The starting design is a 116-residue nanobody modelled against the chi subunit of DNA polymerase III from Neisseriales. It sits side-on, with framework and loop residues together covering a largely hydrophobic patch.

Target: MTQIDFYHHVADPAGFACRLAATVIRHGERLTVLLADEAALAGFDTRLWSFPPQGFVPHVRLDDPLAAETPVLLTTALPATPVTGVLLNLSLGEPANFTAYPRILEIVGEDDAQLARARDVARAYKRAGLDTTYHDMAGR

Starting binder: QLQLVESGGGLVQAGGSLRLSCTASGSADYMGWFRQGPGKEREFVAYILVSSGSAYYADSVKGRFTISRDNAKNTLYLQMNSLKSEDTAVYYCAAVSKADDYILVWGKGTRVTVSS

Here is the predicted structure of the unmutated complex.
């Protein structure tokens, strides 16, 4: 049964996403990051090389020849066969076929657009009867 | 515990070449080079998958830098060709070991100065 983790009241969603990636691989998990588009992917790719400070988070695109041996994978589109491990959703809506993933991470920033998006995504997960946990990141 | 020791830094003229070395005291699954120029954030240069020798490079160094590893000496190399003043930085070796819960280890760095 898919587990959903919402991290809300996040002041810097991109920076927090990088810290989550570092944490997930430190626990021996594989992470796939779903980005909204190619521009968002390029921005996240660049930032993840320099953040967290003193971090080394090996990552490539999902279609890269090195993907099978790389702990963090970036994509703008999920394949028909679900990838293994944790999914970090940085796209504009709920992931396609989201019940096929064992764990999904959601980040909610503080502006109205992100709050509205998060509400819609949470509604989709609730309609599917999924186990959802909320983590309040205020002041972090 | 895994330790990394860099060497090979120095002063070199623009257009020149330099080879950095990083000797590891234990096993690693991913090894890489990062650099930090004056007043800049640390940036990625290249990494290598130890098991296959496959390498990945930052766009700014593709075609000029080559990362490689000598398994017998447990040593990571960075061959830097066609050096530019923008390549002036402290270069850091980094390694990650799956066997140690993805513990990240950094070397102390080696300074490279590219003069025009």
């Amino acid at each position: 049964m898919t587990q959903i983790d919402f991290y809300h009241h996040v002041a810097d969603p991109a920076g927090f996403a990088c810290r989550l990636a570092a944490t997930v691989i430190r626990h021996g998990e594989r992470l796939t990051v779903l980005l909204a588009d190619e521009a968002a992917l390029a921005g996240f790719d660049t930032r993840l090389w320099s953040f967290p400070p003193q971090g080394f988070v090996p990552h490539v695109r999902l279609d890269d020849p090195l993907a099978a041996e790389t702990p963090v994978l970036l994509t703008t589109a999920l394949p028909a066969t679900p990838v293994t491990g944790v999914l970090l959703n940085l796209s504009l809506g709920e992931p396609a076929n989201f019940t096929a993933y064992p764990r999904i991470l959601e980040i909610v920033g503080e502006d109205d657009a992100q709050l509205a998006r998060a509400r819609d995504v949470a509604r989709a997960y609730k309609r599917a009867g999924l186990d959802t946990t909320y983590h309040d990141m205020a002041g972090r | 515990q895994l330790q990394l020791v860099e060497s090979g830094g120095g002063l070199v003229q623009a257009g020149g070449s330099l080879r950095l070395s990083c000797t590891a005291s234990g096993s690693a699954d991913y090894m890489g080079w990062f650099r930090q120029g004056p007043g800049k954030e640390r940036e990625f240069v290249a990494y290598i998958l130890v098991s296959s020798g496959s390498a990945y490079y930052a766009d700014s160094v593709k075609g000029r830098f080559t990362i490689s590893r000598d398994n017998a000496k447990n040593t990571l190399y960075l061959q830097m060709n066609s050096l530019k003043s923008e390549d002036t930085a402290v270069y850091y070796c980094a390694a990650v070991s799956k066997a140690d819960d993805y513990i990240l280890v950094w070397g102390k760095g080696t300074r490279v100065t590219v003069s025009s």

All structures and binding effects here are predictions from computer-generated interfaces, not measurements. Numbering runs sequentially along each chain and follows no antibody scheme.

Target Phe56 lies in the middle, surrounded by binder Tyr30, Phe34, Tyr47, Ala94, Val96 and Leu104. Beside it, target Trp49 meets binder Phe34, Phe44, Tyr47 and Tyr56. Farther out, binder Leu49 and Ser52 engage target Glu69, binder Tyr102 rests on target Ile25, and binder Trp106 lies against target Gln54.

## Design 1: positions 30 and 51

The binder takes p.Tyr30Lys and p.Ser51Tyr. Tyr30 lies against target Phe56, Pro58 and Pro71 and hydrogen-bonds to the backbone of target Glu69, while Ser51 has no consistent partner. Predicted binding goes down, and the variant has no reliable pose. Losing the Tyr30 ring is a plausible cause, though the two mutations are not separated.

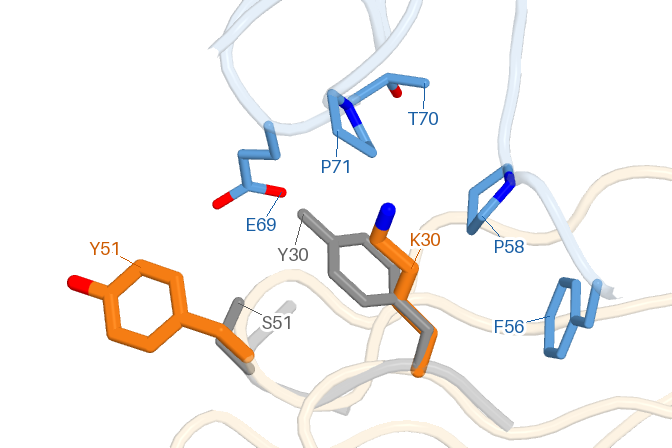
The p.Tyr30Lys and p.Ser51Tyr variant is laid onto the earlier pose, with old side chains gray, new ones orange, and target Phe56, Pro58, Glu69 and Pro71 blue. These views use one predicted model apiece and draw its polar contacts as dashes; only those that persist from model to model count as bonds in the text.

## Design 2: position 47

Binder Tyr47 touches target Trp49, Phe56 and Pro58. Introducing p.Tyr47Ile leaves predicted affinity about the same. Isoleucine still reaches target Trp49 and Phe56, which may be enough, although binder Phe34 leaves target Trp49 and binder Ser52 loses its bond to target Glu69. The mutation is not kept.

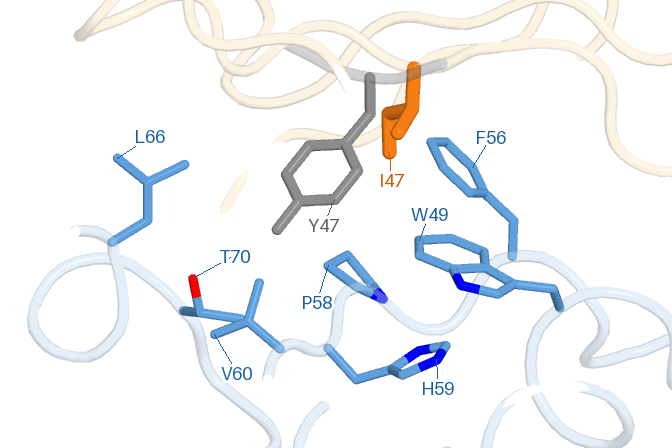
The p.Tyr47Ile site is shown with target Trp49, Phe56 and Pro58.

## Design 3: positions 30 and 52

Here p.Tyr30Asp replaces the ring on target Phe56, Pro58 and Pro71, and p.Ser52Gly removes a hydroxyl bonded to target Glu69. Set against the start, this variant is a weaker predicted binder. It cannot be placed with confidence, but a carboxylate would probably be ill suited to a nonpolar patch beside a glutamate.

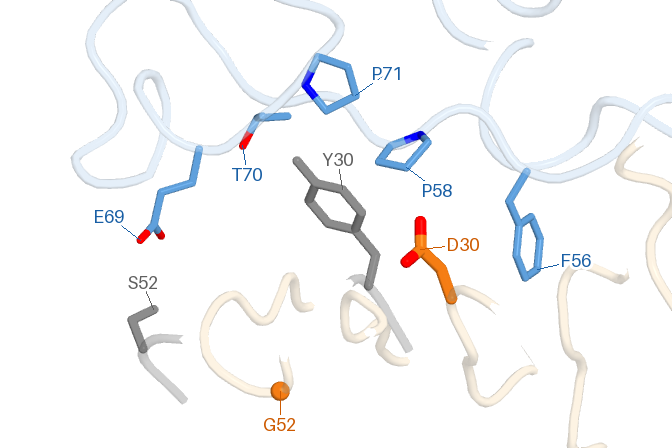
Mutations p.Tyr30Asp and p.Ser52Gly appear beside target Phe56, Pro58, Glu69 and Pro71.

## Design 4: position 30

Now p.Tyr30Asn alone replaces that same ring. Computed binding goes down, again without a dependable pose. This time the loss belongs to position 30, and it suggests that a small polar side chain, even a neutral one, cannot replace an aromatic face against the target's prolines.

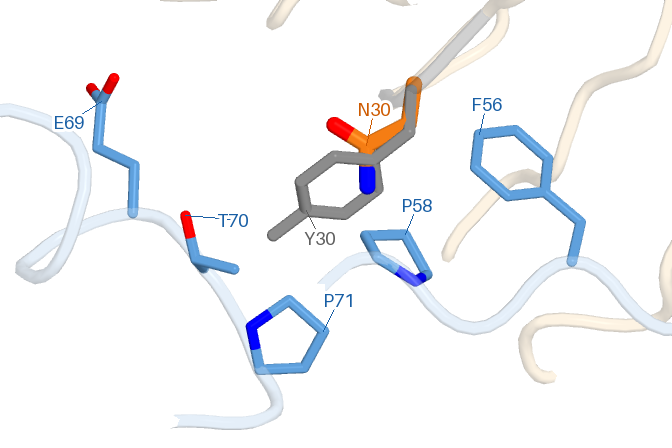
The p.Tyr30Asn variant is laid onto the earlier pose near target Phe56, Pro58 and Pro71.

## Design 5: position 49

Binder Leu49 leans on target Glu69. Introducing p.Leu49Gly roughly preserves predicted affinity. Glycine makes no lasting contact, so the leucine's packing seems to contribute little. The start remains the best design so far.

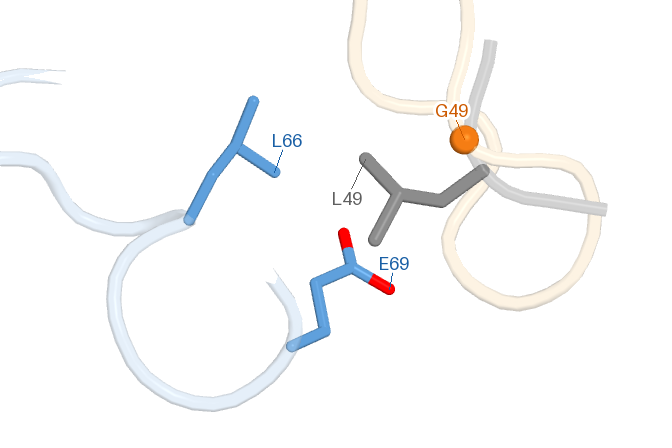
The p.Leu49Gly site is shown with target Leu66 and Glu69.

## Design 6: position 55

Binder Ala55 only grazes target Leu66. The p.Ala55Leu variant is predicted to bind about as well as the start. Leucine also just brushes that residue, so the extra bulk apparently buys no useful packing, and it is not kept.

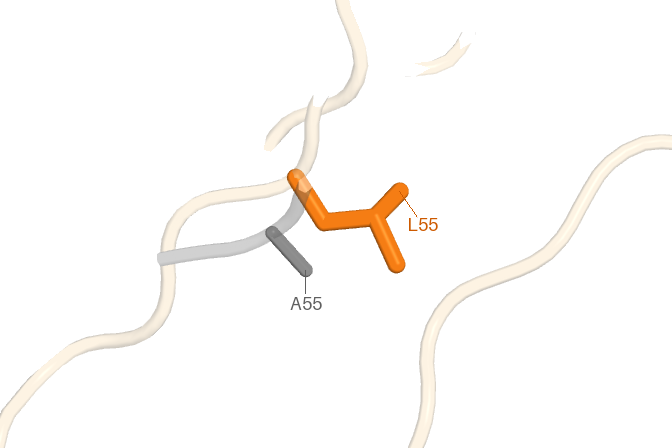
The p.Ala55Leu site has no target residue near enough to be drawn.

## Design 7: positions 32 and 49

This design pairs p.Gly32Trp with p.Leu49Arg. Gly32 is just within reach of target Phe56, and Leu49 rests on target Glu69. Predicted binding falls sharply, and no convincing pose emerges. Tryptophan may crowd the centre of the interface, but the arginine could share the blame.

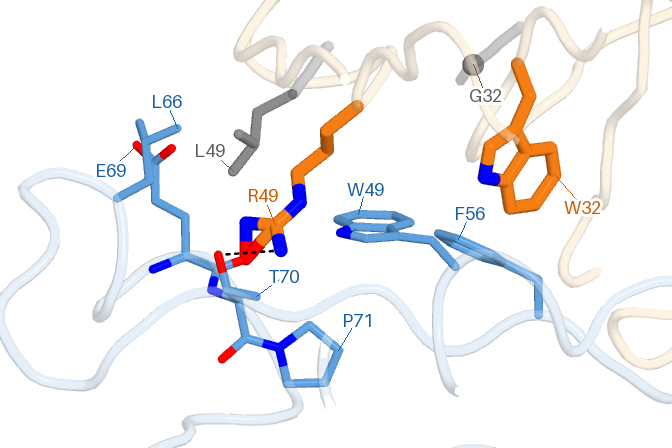
Mutations p.Gly32Trp and p.Leu49Arg appear with target Trp49, Phe56 and Glu69.

## Design 8: position 94

Binder Ala94 touches target Phe56. Introducing p.Ala94Trp raises predicted affinity, making this the best design so far.

Tryptophan still meets target Phe56, but its surroundings shift. Binder Arg42 now lies against target Ser50 and hydrogen-bonds to the backbone of target Pro52 and Pro53. Binder Tyr30 gives up target Phe56 and Pro71, and binder Phe34 leaves target Trp49. The larger ring seems to reseat the binder in a favorable trade of contacts.

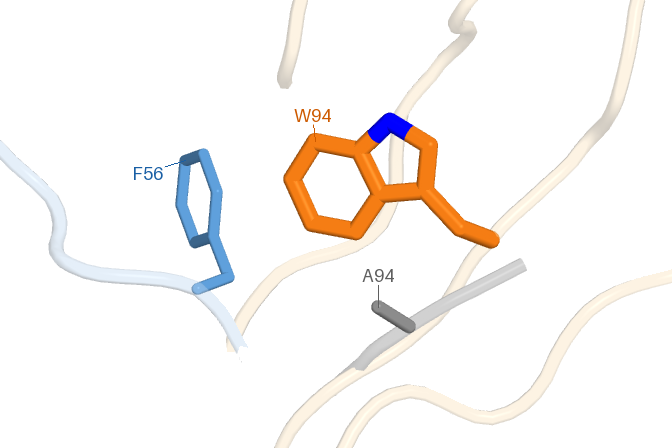
The p.Ala94Trp site is shown against target Phe56.

## Design 9: positions 54 and 102

Design 8 receives p.Ser54Asn and p.Tyr102Arg. In that parent, Ser54 hydrogen-bonds to target Glu69, while Tyr102 contacts target Ile25 and Pro58 and shares a backbone hydrogen bond with target Phe56. The variant is a far weaker predicted binder, with no trustworthy pose. Putting a charge where a ring covered nonpolar residues may be costly, though neither mutation is tested alone.

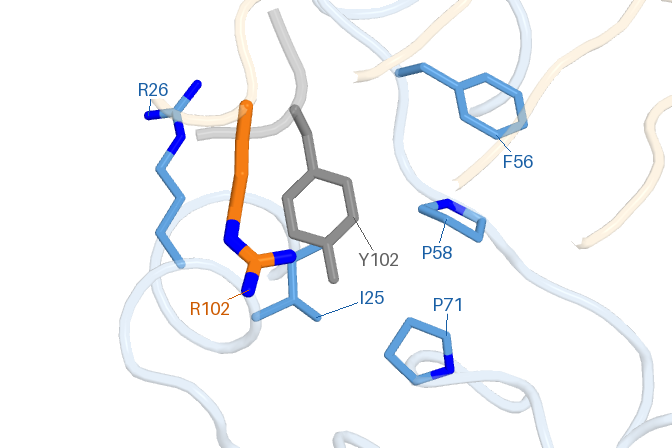
The p.Tyr102Arg site is laid onto the earlier pose near target Ile25, Phe56 and Pro58.

## Design 10: positions 54 and 101

With p.Ser54Tyr and p.Asp101Pro, the binder changes a serine bonded to target Glu69 and an aspartate lying against target Arg26. Modelled binding drops steeply. The pose is too uncertain for contacts to explain this, but tyrosine may be too bulky, or proline may distort the binder's third antigen-binding loop.

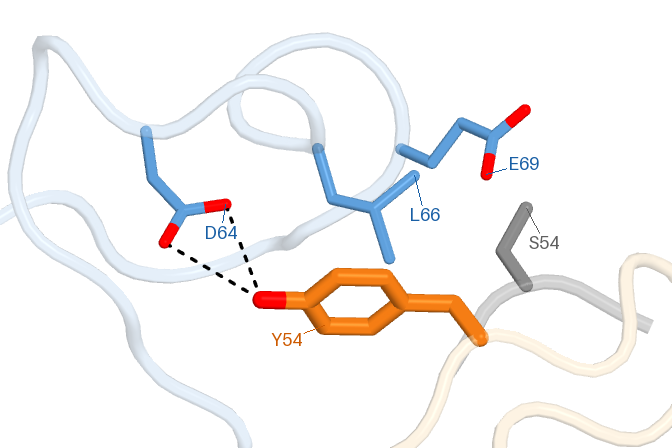
The p.Ser54Tyr site is shown with target Asp64, Leu66 and Glu69.

## Design 11: positions 94 and 98

Binder Trp94 sits on target Phe56, and binder Lys98 skims target Gly28. Introducing p.Trp94Ala and p.Lys98Glu lowers predicted affinity. Alanine keeps the contact with target Phe56, while glutamate finds no stable partner. Binder Tyr30 and Phe34 recover some packing, but Arg42 loses what it gained in design 8. Undoing that rearrangement could explain the decline, leaving the glutamate's share unclear.

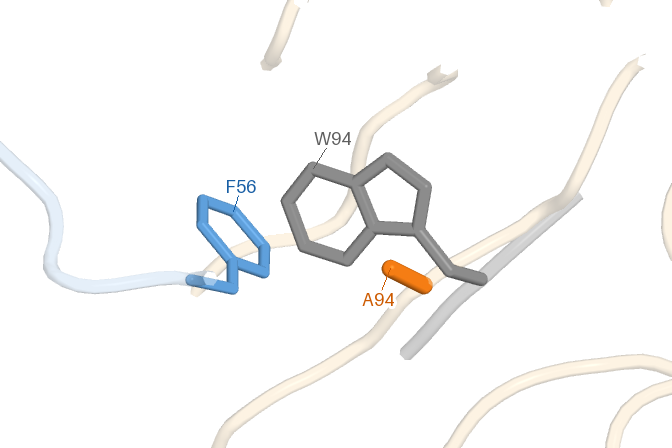
The p.Trp94Ala site is shown against target Phe56.

## Design 12: positions 30 and 102

Mutations p.Tyr30Trp and p.Tyr102Trp enlarge two rings that touch target Pro58, the second also touching target Ile25. Against design 8, this variant is a weaker predicted binder.

Trp30 stays on target Pro58, and Trp102 adds target Arg26, Pro71 and a bond to the Ile25 backbone. Binder Leu104, however, loses a backbone hydrogen bond with target Gln54. The contacts give no clear explanation, though the bigger rings may disturb the fit elsewhere.

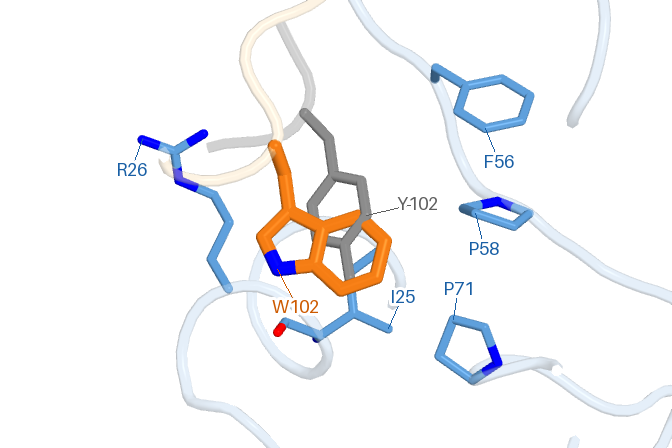
The p.Tyr102Trp site is shown with target Ile25, Arg26, Pro58 and Pro71.

## Design 13: positions 49 and 98

Next, p.Leu49Ile changes the residue resting on target Glu69, and p.Lys98Gln the one skimming target Gly28. Predicted binding goes up, and both are carried forward with Trp94. Isoleucine keeps the existing contact, while glutamine hydrogen-bonds to the backbone of target Arg26. That bond is a plausible source of the gain, but the pair is only tested together.

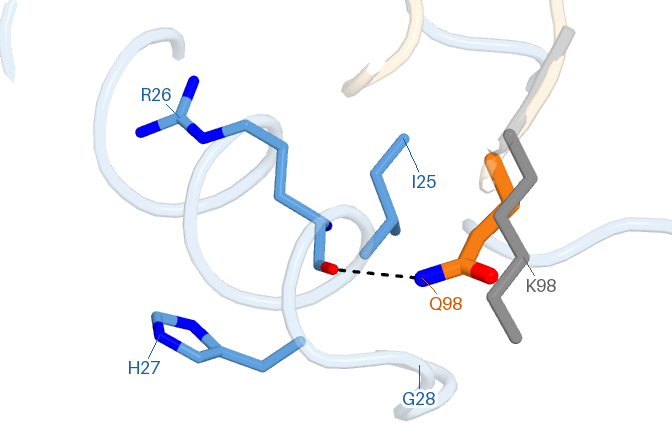
The p.Lys98Gln site is shown beside target Ile25, Arg26, His27 and Gly28.

## Design 14: positions 52 and 54

Binder Ser52 and Ser54 both hydrogen-bond to target Glu69. Introducing p.Ser52Asp and p.Ser54Asp greatly lowers predicted affinity and leaves the pose unresolved. The likely trouble is that two hydrogen-bond donors become negative charges beside a target carboxylate.

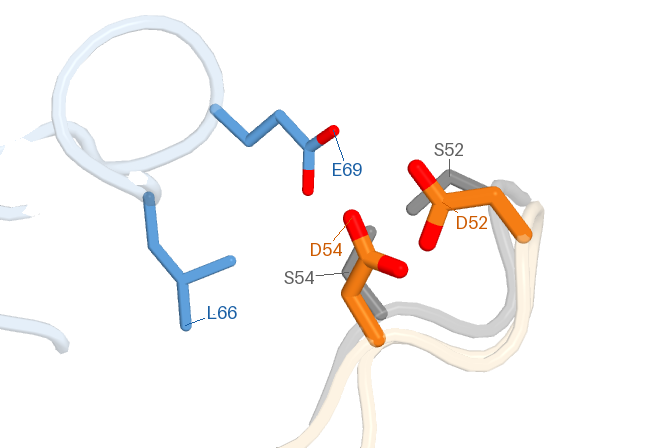
Mutations p.Ser52Asp and p.Ser54Asp appear with target Leu66 and Glu69.

## Design 15: positions 96 and 102

This design combines p.Val96Ile and p.Tyr102Leu. Val96 touches target Phe56, while Tyr102 bonds to that residue backbone to backbone and spans target Ile25 and Pro58. Set against design 13, it is a much weaker predicted binder.

Ile96 adds a contact with target Pro58, but Leu102 holds only target Ile25, and binder Leu104 slips off target Gln54. The loop may sit less well without its tyrosine, with the larger residue at 96, or both.

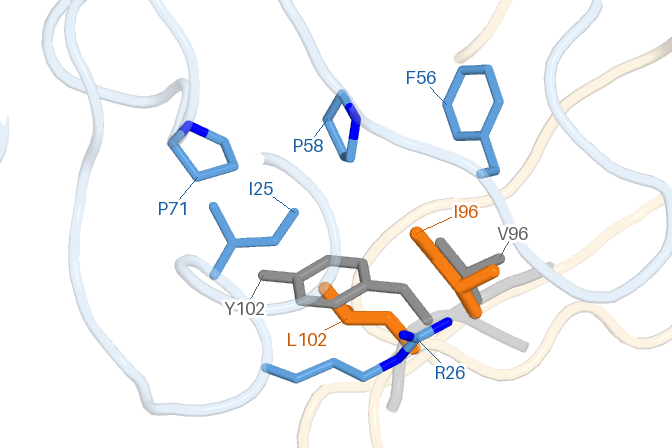
Mutations p.Val96Ile and p.Tyr102Leu appear with target Ile25, Phe56 and Pro58.

## Design 16: positions 94 and 98

Here p.Trp94Ala removes the large ring on target Phe56, and p.Gln98Tyr replaces the amide bonded to the backbone of target Arg26. Predicted binding rises sharply, and this becomes the best design so far.

Tyr98 lies against target Ile25 and Gly28 and hydrogen-bonds to the Ile25 backbone. Ala94 still touches target Phe56, binder Tyr30 regains target Phe56 and Pro71, and binder Phe34 regains target Trp49. In exchange, binder Asp101 leaves target Arg26, and binder Tyr102 loses target Pro58 and its backbone bond to target Phe56.

Since the same return to alanine fares worse alongside Glu98, Tyr98 probably matters, perhaps by securing the rim while alanine lets the central rings settle back.

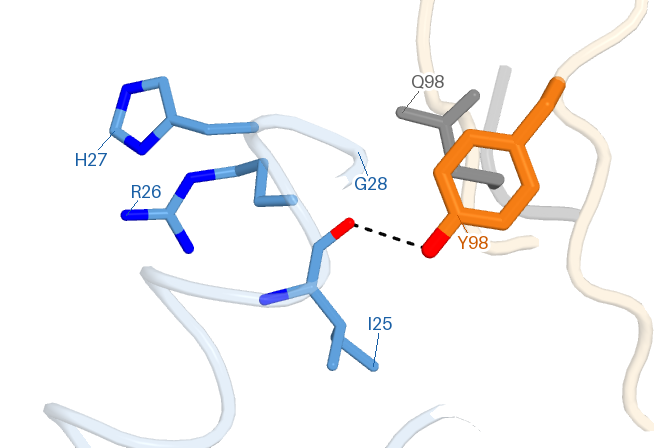
The p.Gln98Tyr site is shown beside target Ile25, Arg26, His27 and Gly28.

## Design 17: positions 56 and 98

Binder Tyr56 covers target Trp49, Val60 and Leu66, and binder Tyr98 holds target Ile25 and Gly28. Introducing p.Tyr56Arg and p.Tyr98Phe lowers predicted affinity.

Arginine keeps target Trp49, forms a salt bridge with target Asp45 and bonds to the backbone of target His59, but abandons the two aliphatic residues. Phenylalanine retains only the packing against target Ile25. The new polar contacts apparently do not repay the lost packing and hydroxyl bond.

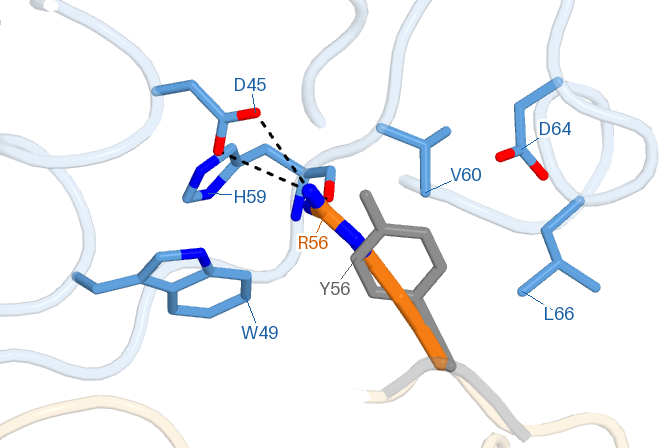
The p.Tyr56Arg site is shown with target Asp45, Trp49, His59, Val60 and Leu66.

## Design 18: positions 49 and 52

Mutations p.Ile49Val and p.Ser52Ile alter two partners of target Glu69, one packing and one hydrogen-bonding. The variant is predicted to be about equivalent to design 16 and is not kept. Both new side chains touch target Glu69, and target Leu66 passes from binder Tyr56 to Ser54. Packing may offset the lost hydrogen bond.

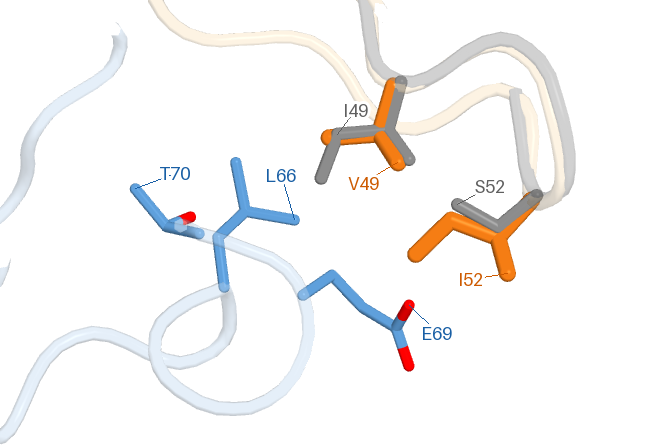
Mutations p.Ile49Val and p.Ser52Ile appear with target Leu66, Glu69 and Thr70.

## What the target wants

The best design overall is design 16, which differs from the start by p.Leu49Ile and p.Lys98Tyr. It is predicted to bind far better, with a confidently modelled interface.

Final binder: QLQLVESGGGLVQAGGSLRLSCTASGSADYMGWFRQGPGKEREFVAYIIVSSGSAYYADSVKGRFTISRDNAKNTLYLQMNSLKSEDTAVYYCAAVSYADDYILVWGKGTRVTVSS

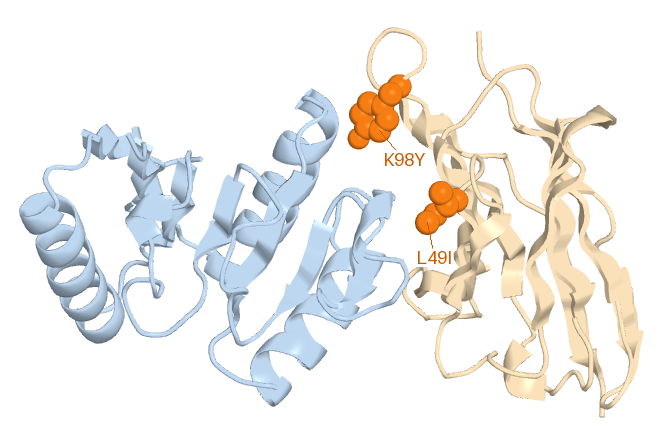
The whole final complex shows the target in pale blue and the binder in pale orange, with side chains that differ from the start as orange spheres.

The predictions favor a hydrophobic, mostly aromatic cradle around target Trp49, Phe56 and Pro58, built from binder Tyr30, Phe34, Phe44, Tyr47, Tyr56, Val96 and Leu104. Every design that replaces Tyr30 does worse, whereas position 47 tolerates isoleucine. Near target Ile25, they favor tyrosine at binder 98, where it both packs and bonds to backbone, and at binder 102, although the evidence for each comes from paired mutations.

Binder position 94 needs judging in context: tryptophan helps the starting design, yet the best design has alanine. Positions 49 and 55 tolerate the uncharged replacements tried, and 52 accepts isoleucine alongside Val49. The predictions argue against small polar or charged residues at binder 30 and acidic residues facing target Glu69. More tentatively, they disfavor bulk at binder 32, replacement of Ser54, arginine at 56 and proline at 101.